# Mutating a nanobody against a HigA2-like helix-turn-helix protein

The target was a HigA2-like helix-turn-helix domain-containing protein from Cyanophyceae, possibly one domain of it: MTMTQGGDNVFEDLGFGAEEAADLKARADLMIKLRRYILNQGLTTEQAAALLGETQRQINNLMNGEIDLFSVEKLINMLVKTRM

The starting binder was a 125-residue nanobody (VHH): EVQLVESGGGLVQPGGSLRLSCAASGVDVSRLPSGWFRQAPGKGREFVATHIRFIYSTRTNYADSVKGRFTISRDNAGNSVYLQMNSLRAEDTAVYYCLFVNMGLPGGRGFIYYWGQGTQVTVSS

Predicted complex (target, then binder):
């Protein structure tokens, strides 16, 4: 097994077209920031749901990387709440 | 410890079929993007096929050169990805590598690609 670091946009490497790859990359980057915040703050699923204005199910989806359930706009709105 | 083992390669005549398998261990890959790449002698690695499971759908992408001939699939119960290769041609001769993509948390270094060791496919009469 060999490990390499992925390129600038992993979704282009995986065969997505440029516009869709850019959207998926933006979602992935925002989801990484939110997951990192939740972990760094030591938040439970319940605490994260309350803070971010989401259900616990959606927090689980976020932590599991379910990228198709989140738009960029929704993720930005969640991230803004980490600064309030 | 993550390990990826490809199998199913070999020598086959043009028009023949092969089924490649890649077994992952040491990690749950069910949520990770997966795929197959290949490398012919003197060339860089080339995208072949990917399989991404979203919660409500499955997305597969194929290189134009293999579309309609190759099918990627995954075993829901295990850590395996497969490539069914039909109607093989001489230009399909290459070492085939399986791939799983990890998000690379934490540290913000981006995504980490886990590659298998490769399995040789040779299409020759």
């Amino acid at each position: 097994m060999t490990m390499t670091q992925g390129g600038d946009n992993v979704f282009e490497d995986l065969g997505f077209g440029a516009e869709e790859a850019a959207d998926l990359k933006a979602r992935a980057d925002l989801m990484i920031k939110l997951r990192r915040y939740i972990l760094n703050q030591g938040l439970t699923t319940e605490q994260a749901a309350a803070l971010l204005g989401e259900t616990q199910r959606q927090i689980n989806n976020l932590m599991n990387g379910e990228i198709d359930l989140f738009s960029v706009e929704k993720l930005i709105n969640m991230l803004v709440k980490t600064r309030m | 410890e993550v390990q990826l083992v490809e199998s199913g390669g070999g020598l086959v005549q043009p028009g023949g079929s092969l089924r490649l398998s890649c077994a992952a261990s040491g990690v749950d890959v069910s949520r990770l993007p997966s795929g197959w790449f290949r490398q012919a002698p003197g060339k860089g690695r080339e995208f072949v096929a990917t399989h991404i499971r979203f919660i409500y759908s499955t997305r597969t992408n194929y290189a134009d050169s293999v579309k309609g001939r190759f099918t990627i699939s995954r075993d829901n119960a295990g850590n395996s990805v497969y490539l069914q290769m039909n109607s093989l041609r001489a230009e399909d001769t290459a070492v085939y590598y399986c791939l799983f993509v990890n998000m690379g948390l934490p540290g913000g270094r981006g995504f980490i690609y886990y590659w298998g060791q490769g399995t040789q496919v040779t299409v020759s009469s």

Residues are numbered sequentially along each chain, not by an antibody scheme. All structures and binding effects described here were computed, and none was measured in a laboratory.

In the starting model, the end of the binder's CDR3 ran alongside the target's N-terminal strand, T2 to Q5, held by backbone hydrogen bonds. The binder's framework and CDR2 met target L14, G15 and F16, and CDR2 also reached target E66 to L69. Each variant was made from the running best, initially this design, and compared with it.

## I55->T and V101->G

The variant with I55->T and V101->G was predicted to bind far worse. In CDR2, I55 had rested against target E66 and L69, with a backbone hydrogen bond to D68. In CDR3, V101 had grazed target V10 and L14. Both mutations removed nonpolar bulk, but the variant could not be placed reliably on the target, and their effects could not be separated.

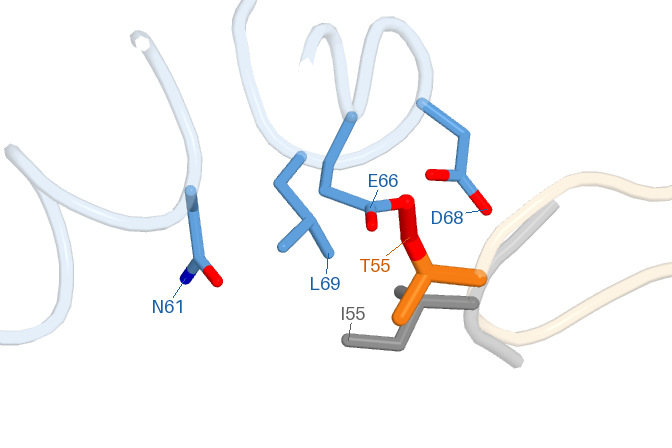
I55->T near target N61, E66, D68 and L69, with the old side chain gray, the new one orange and target residues blue. The close-ups each come from a single predicted structure, whose polar contacts are dashed; a bond that most other predictions lack is treated as absent in the text.

## I55->L, R109->A and I112->P

Combining I55->L, R109->A and I112->P gave what was expected to be a weaker binder. Its position on the target was uncertain. In CDR3, R109 had only brushed target Q5, while I112 had lain against target M3 and Q5. Proline restricts the backbone and may have disturbed the neighboring strand pairing, though it was not tested alone.

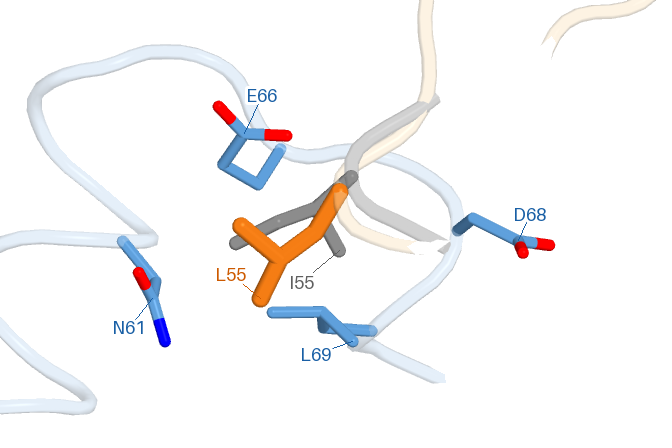
I55->L with target N61, E66, D68 and L69.

## P106->L and I112->Y

With P106->L and I112->Y, the nanobody was predicted to bind better. P106 in CDR3 had made no lasting contact, whereas leucine reached target N64. Y112 kept the contacts with target M3 and Q5, offering them a broad ring. Either mutation could have helped, even as binder F111 lost touch with target A28. This variant became the running best.

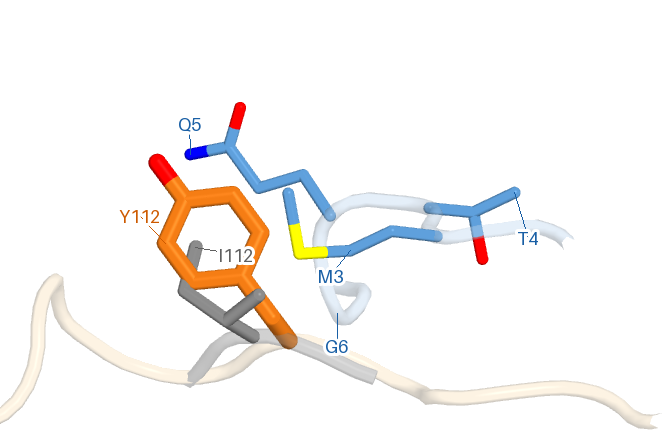
I112->Y beside target M3, T4, Q5 and G6.

## R109->L

R109->L left predicted binding about the same. Neither arginine nor leucine engaged the target consistently here, which probably explained why the charge was dispensable. Binder R31 gained contact with target N64, and binder F111 with target A28, to no evident benefit. The mutation was not kept.

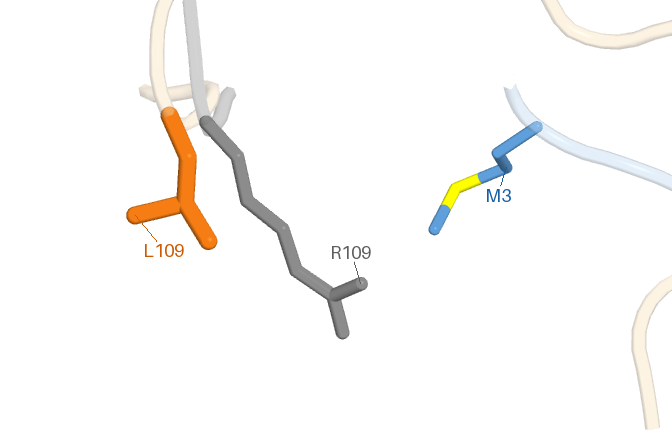
R109->L with target M3.

## Y113->L

The Y113->L variant was predicted to bind far worse. This CDR3 tyrosine had paired its backbone with target T4, lain against G6, V10 and D13, and hydrogen bonded to D13. Leucine has neither a flat ring nor a polar tip, and the modelled complex became unreliable. As the only mutation, it marked the tyrosine as a likely anchor.

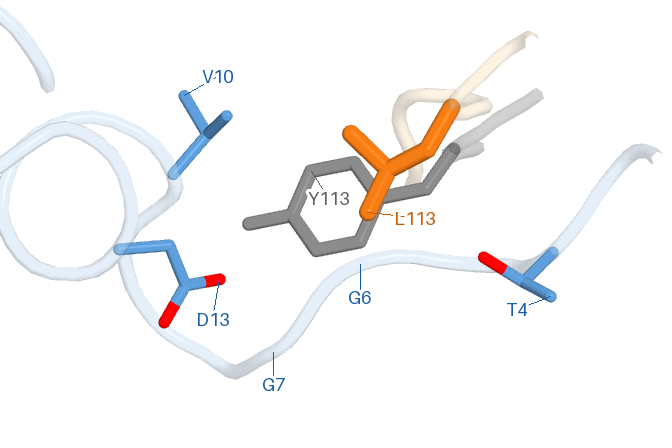
Y113->L among target T4, G6, G7, V10 and D13.

## R31->N, L105->S and F111->L

Together, R31->N, L105->S and F111->L were expected to make a much weaker binder. R31 in CDR1 had formed a salt bridge with target E66. In CDR3, L105 had covered target A28, M31, I32 and G65, while F111 had touched target V10 and K25 and shared a backbone hydrogen bond with G6. No dependable binding arrangement emerged. Losing hydrophobic surface was a plausible cause, but no single mutation could be blamed.

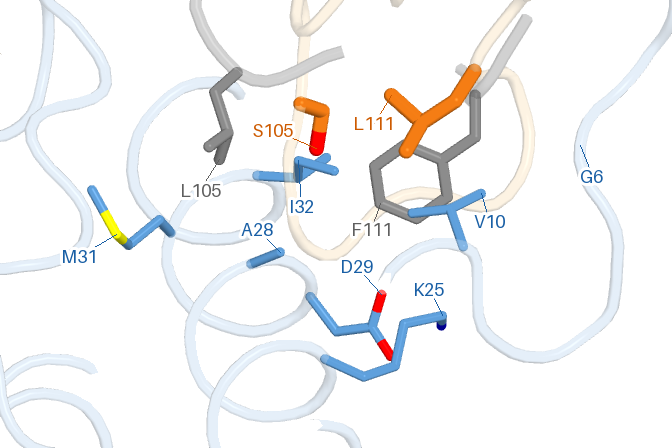
F111->L and L105->S, with the variant laid onto the earlier design's pose, near target G6, V10, K25, A28, M31 and I32.

## L99->W and Y113->H

The pair L99->W and Y113->H was predicted to bind far worse. At the base of CDR3, W99 made fuller contact with target L14 than leucine had. H113 kept the backbone bond to target T4 and the contact with G6, but lost V10 and D13. Histidine was probably too short to stand in for tyrosine, although the bulky tryptophan may also have contributed.

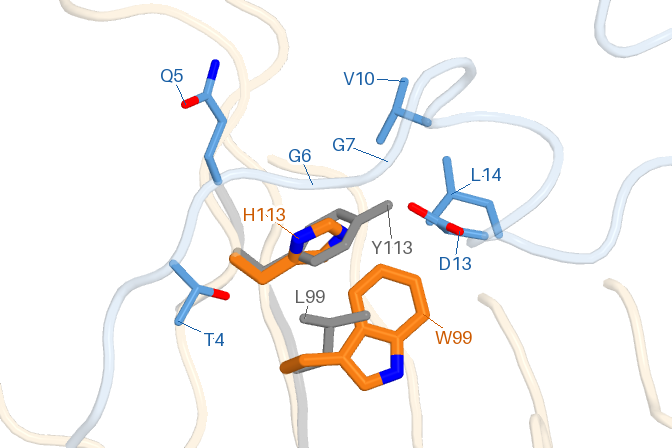
Y113->H and L99->W with target T4, G6, V10, D13 and L14.

## R31->K, F54->L and Y114->R

A much weaker binder was expected from R31->K, F54->L and Y114->R. Lysine preserved the charge that had faced target E66, but two aromatic rings disappeared: F54 in CDR2 had met target I67 and D68, and Y114 in CDR3 had met target M1 and M3. Arginine seemed a poor partner for those methionines, but the model was too uncertain to show what had given way.

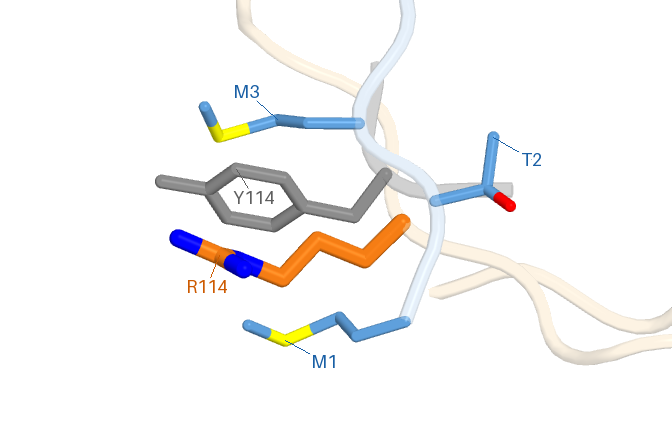
Y114->R beside target M1, T2 and M3.

## Y56->F, L99->V and L106->M

The variant carrying Y56->F, L99->V and L106->M was predicted to bind worse. F56 in CDR2 still touched target L69 without the hydroxyl. V99 lost a marginal contact with target L14, and M106 no longer reached target N64. These losses may have outweighed a new hydrogen bond from the binder's L105 backbone to target R35.

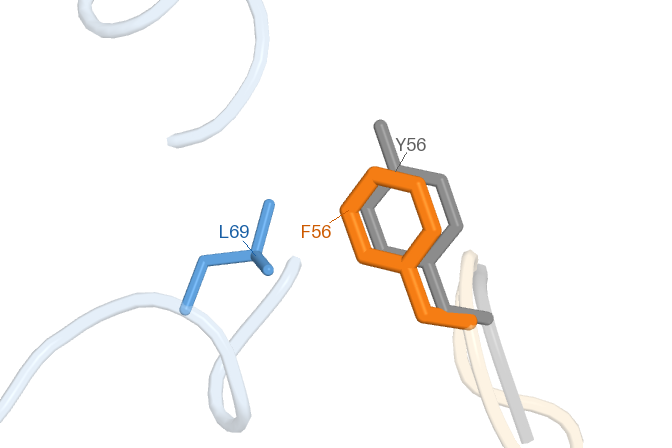
Y56->F next to target L69.

## V29->I, L105->W and G108->Y

Introducing V29->I, L105->W and G108->Y gave what was expected to be a stronger binder. Position 29 in CDR1 stayed clear of the target. W105 gave up target A28 but kept M31, I32 and G65, added R35 and M63, and hydrogen bonded to the M63 backbone. Where glycine had made no regular contact, Y108 lay against target I32 and R36 and hydrogen bonded to R36. Binder L106 also gained target A28 and M31.

Large aromatics with polar groups plausibly suited this helical surface of hydrophobic residues and arginines, though no mutation was isolated. All three entered the running best.

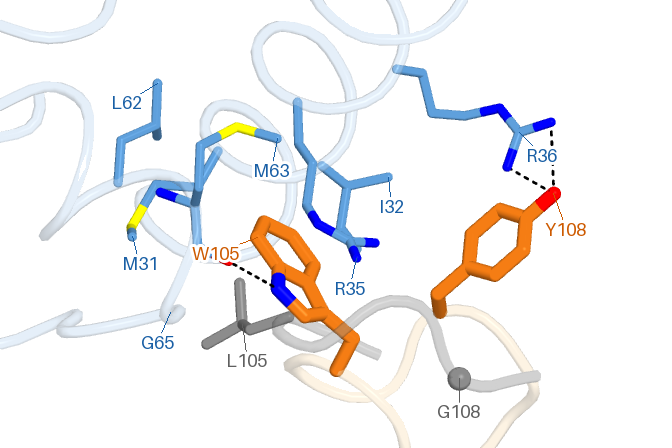
L105->W and G108->Y with target M31, I32, R35, R36, M63 and G65.

## F54->L, R59->N and Y108->M

F54->L, R59->N and Y108->M together were predicted to bind far worse. L54 kept target D68 but lost I67. In CDR2, N59 still touched target F16, but the salt bridge to E20 was gone. M108 left target I32 and R36 and merely skimmed M3. Losses across separate patches probably added up, in unknown shares.

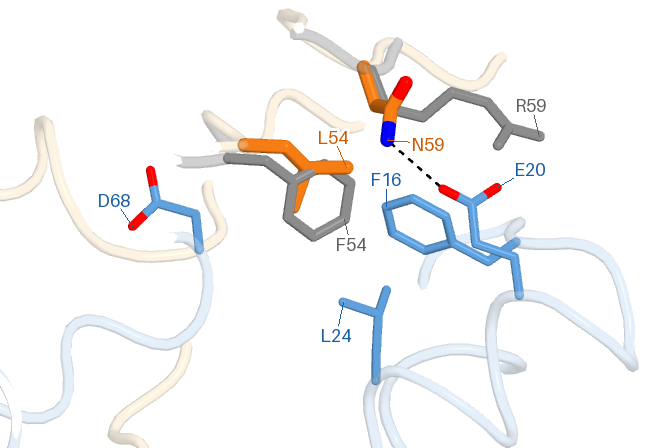
F54->L and R59->N, with the old binder laid onto the new pose, near target F16, E20, L24 and D68.

## Y112->N

Y112->N was expected to yield a weaker binder. Asparagine retained contact with target M3 but lost Q5. The small polar side chain apparently covered too little of the target's strand.

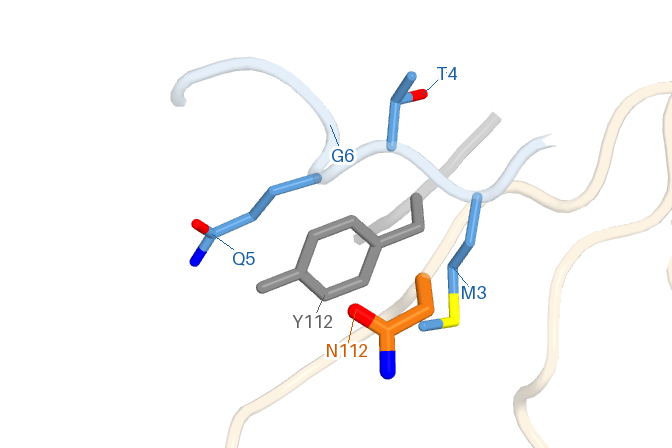
Y112->N alongside target M3, T4, Q5 and G6.

## P33->K, Y108->Q and Y112->F

With P33->K, Y108->Q and Y112->F, the design was predicted to bind worse. K33 in CDR1 touched target L14, as proline had, and F112 kept target M3 and Q5. Q108 retained target I32 but traded the interactions with R36 for a hydrogen bond to R35. Binder R31 also lost its salt bridge to target E66. The contacts pointed more to positions 33 and 108 than to 112, without settling the matter.

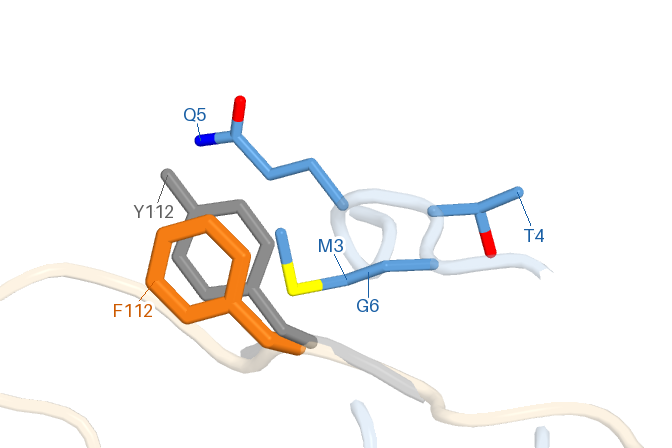
Y112->F alongside target M3, T4, Q5 and G6.

## P33->N

The single mutation P33->N was predicted to bind worse. Asparagine let go of target L14, and the salt bridge between binder R31 and target E66 vanished again. Since lysine had shed that bridge while still touching L14, proline may have mattered for shaping CDR1 as well as for its nonpolar contact.

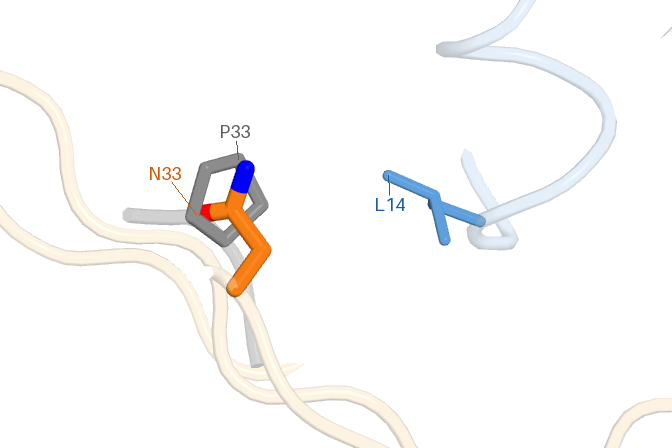
P33->N near target L14.

## Y113->N

A weaker binder was expected from Y113->N. Asparagine preserved the hydrogen bonds to target T4 and D13, but no longer lay over G6, V10 or D13, and several CDR1 and CDR2 contacts shifted. The drop was smaller than with leucine, or with histidine plus L99->W, both tested in an earlier running best. This suggested that the bond to D13 and the ring's coverage each counted.

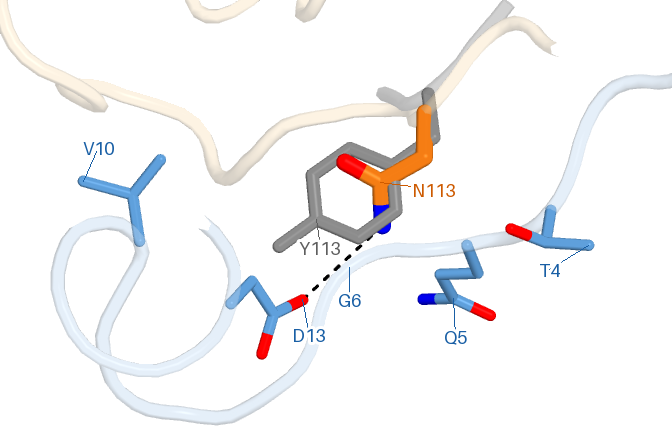
Y113->N with target T4, Q5, G6, V10 and D13.

## I55->K

The I55->K variant was predicted to bind better. Isoleucine had touched target E66 and L69. Lysine gave up L69, kept E66 and added a hydrogen bond to target N61. Its long, positively charged side chain probably suited this polar, acidic patch, although no salt bridge was seen. The earlier threonine and leucine had offered neither that reach nor that charge. K55 joined the running best.

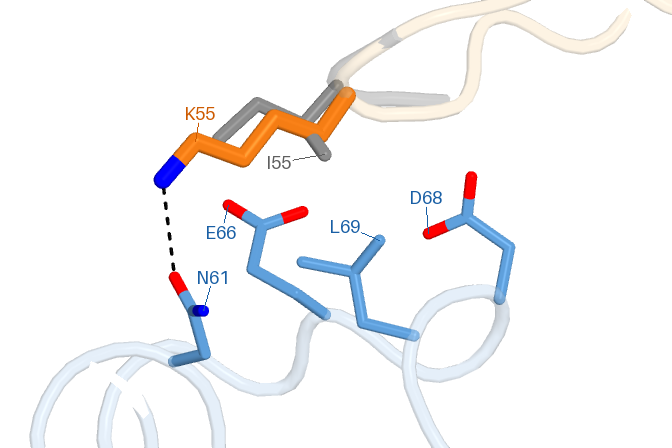
I55->K among target N61, E66, D68 and L69.

## I52->V

I52->V was predicted to bind about as well as the running best. The smaller CDR2 side chain still touched target F16, which binder F54 now reached too. The salt bridge from binder R31 to target E66 disappeared, suggesting that it was not essential. Isoleucine was retained.

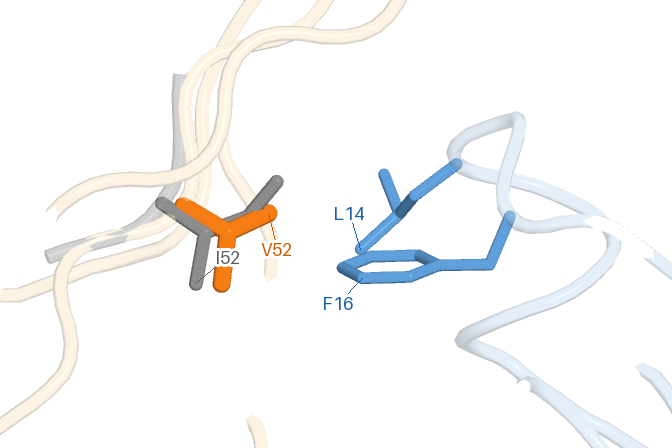
I52->V near target L14 and F16.

## V101->A

V101->A was expected to produce a weaker binder. Valine had lightly touched target V10 and L14, and alanine only V10. So small a contact change hardly explained the result. Valine may have supported CDR3 from within, which would also fit the earlier glycine variant. The mutation was dropped.

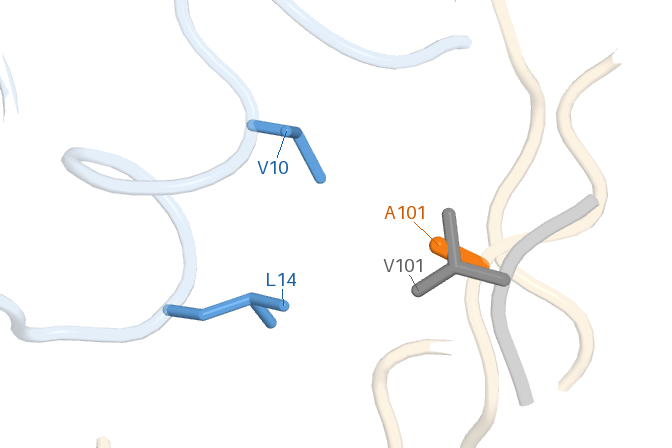
V101->A with target V10 and L14.

## R53->K

Predicted binding was essentially unchanged by R53->K. Neither side chain at this CDR2 position held a contact with the target, and the charge was conserved. The running best kept its arginine.

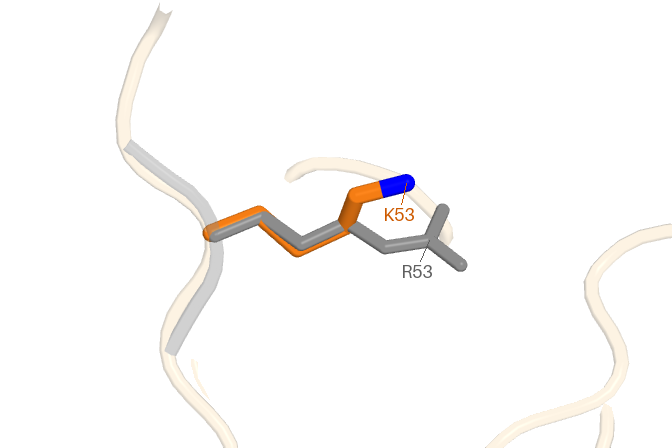
R53->K, with no target residue close enough to be drawn.

## The final design

The best design overall carried V29->I, I55->K, L105->W, P106->L, G108->Y and I112->Y. It was predicted to bind far better than the start, with a confidently modelled interface.

Its sequence was: EVQLVESGGGLVQPGGSLRLSCAASGVDISRLPSGWFRQAPGKGREFVATHIRFKYSTRTNYADSVKGRFTISRDNAGNSVYLQMNSLRAEDTAVYYCLFVNMGWLGYRGFYYYWGQGTQVTVSS

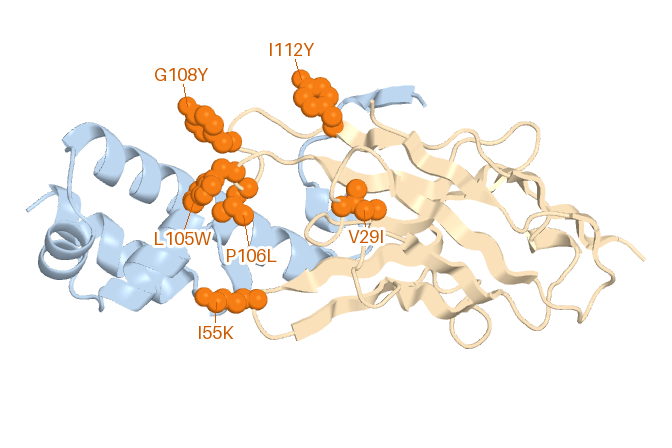
The whole final complex, with the target pale blue, the binder pale orange and side chains that differ from the start as orange spheres.

## What the predictions favored

Along the target's N-terminal segment, the predictions favored backbone pairing through binder F111, Y113 and W115, with large side chains covering target M1, M3 and Q5. Y113 had the clearest support, combining a ring over target G6 and V10 with a hydrogen bond to D13. At binder position 112, tyrosine was preferred to asparagine.

Against the target helix bearing A28 to R36, they favored the bulky set of binder W105, L106 and Y108, although the evidence came from combined mutations. Near target N61 and E66, they favored lysine at binder position 55. Around target V10, L14 and F16, nonpolar P33 and V101 in the binder were worth keeping, and either isoleucine or valine served at 52. Binder F54 against target I67, and binder R59 paired with target E20, were changed only in combinations, all predicted to bind far worse.

Binder positions 53 and 109 tolerated the single mutations tried. The changes to avoid, by these predictions, were replacing Y113, putting asparagine at 33 or 112, shrinking V101, and removing several aromatic or hydrophobic contacts at once.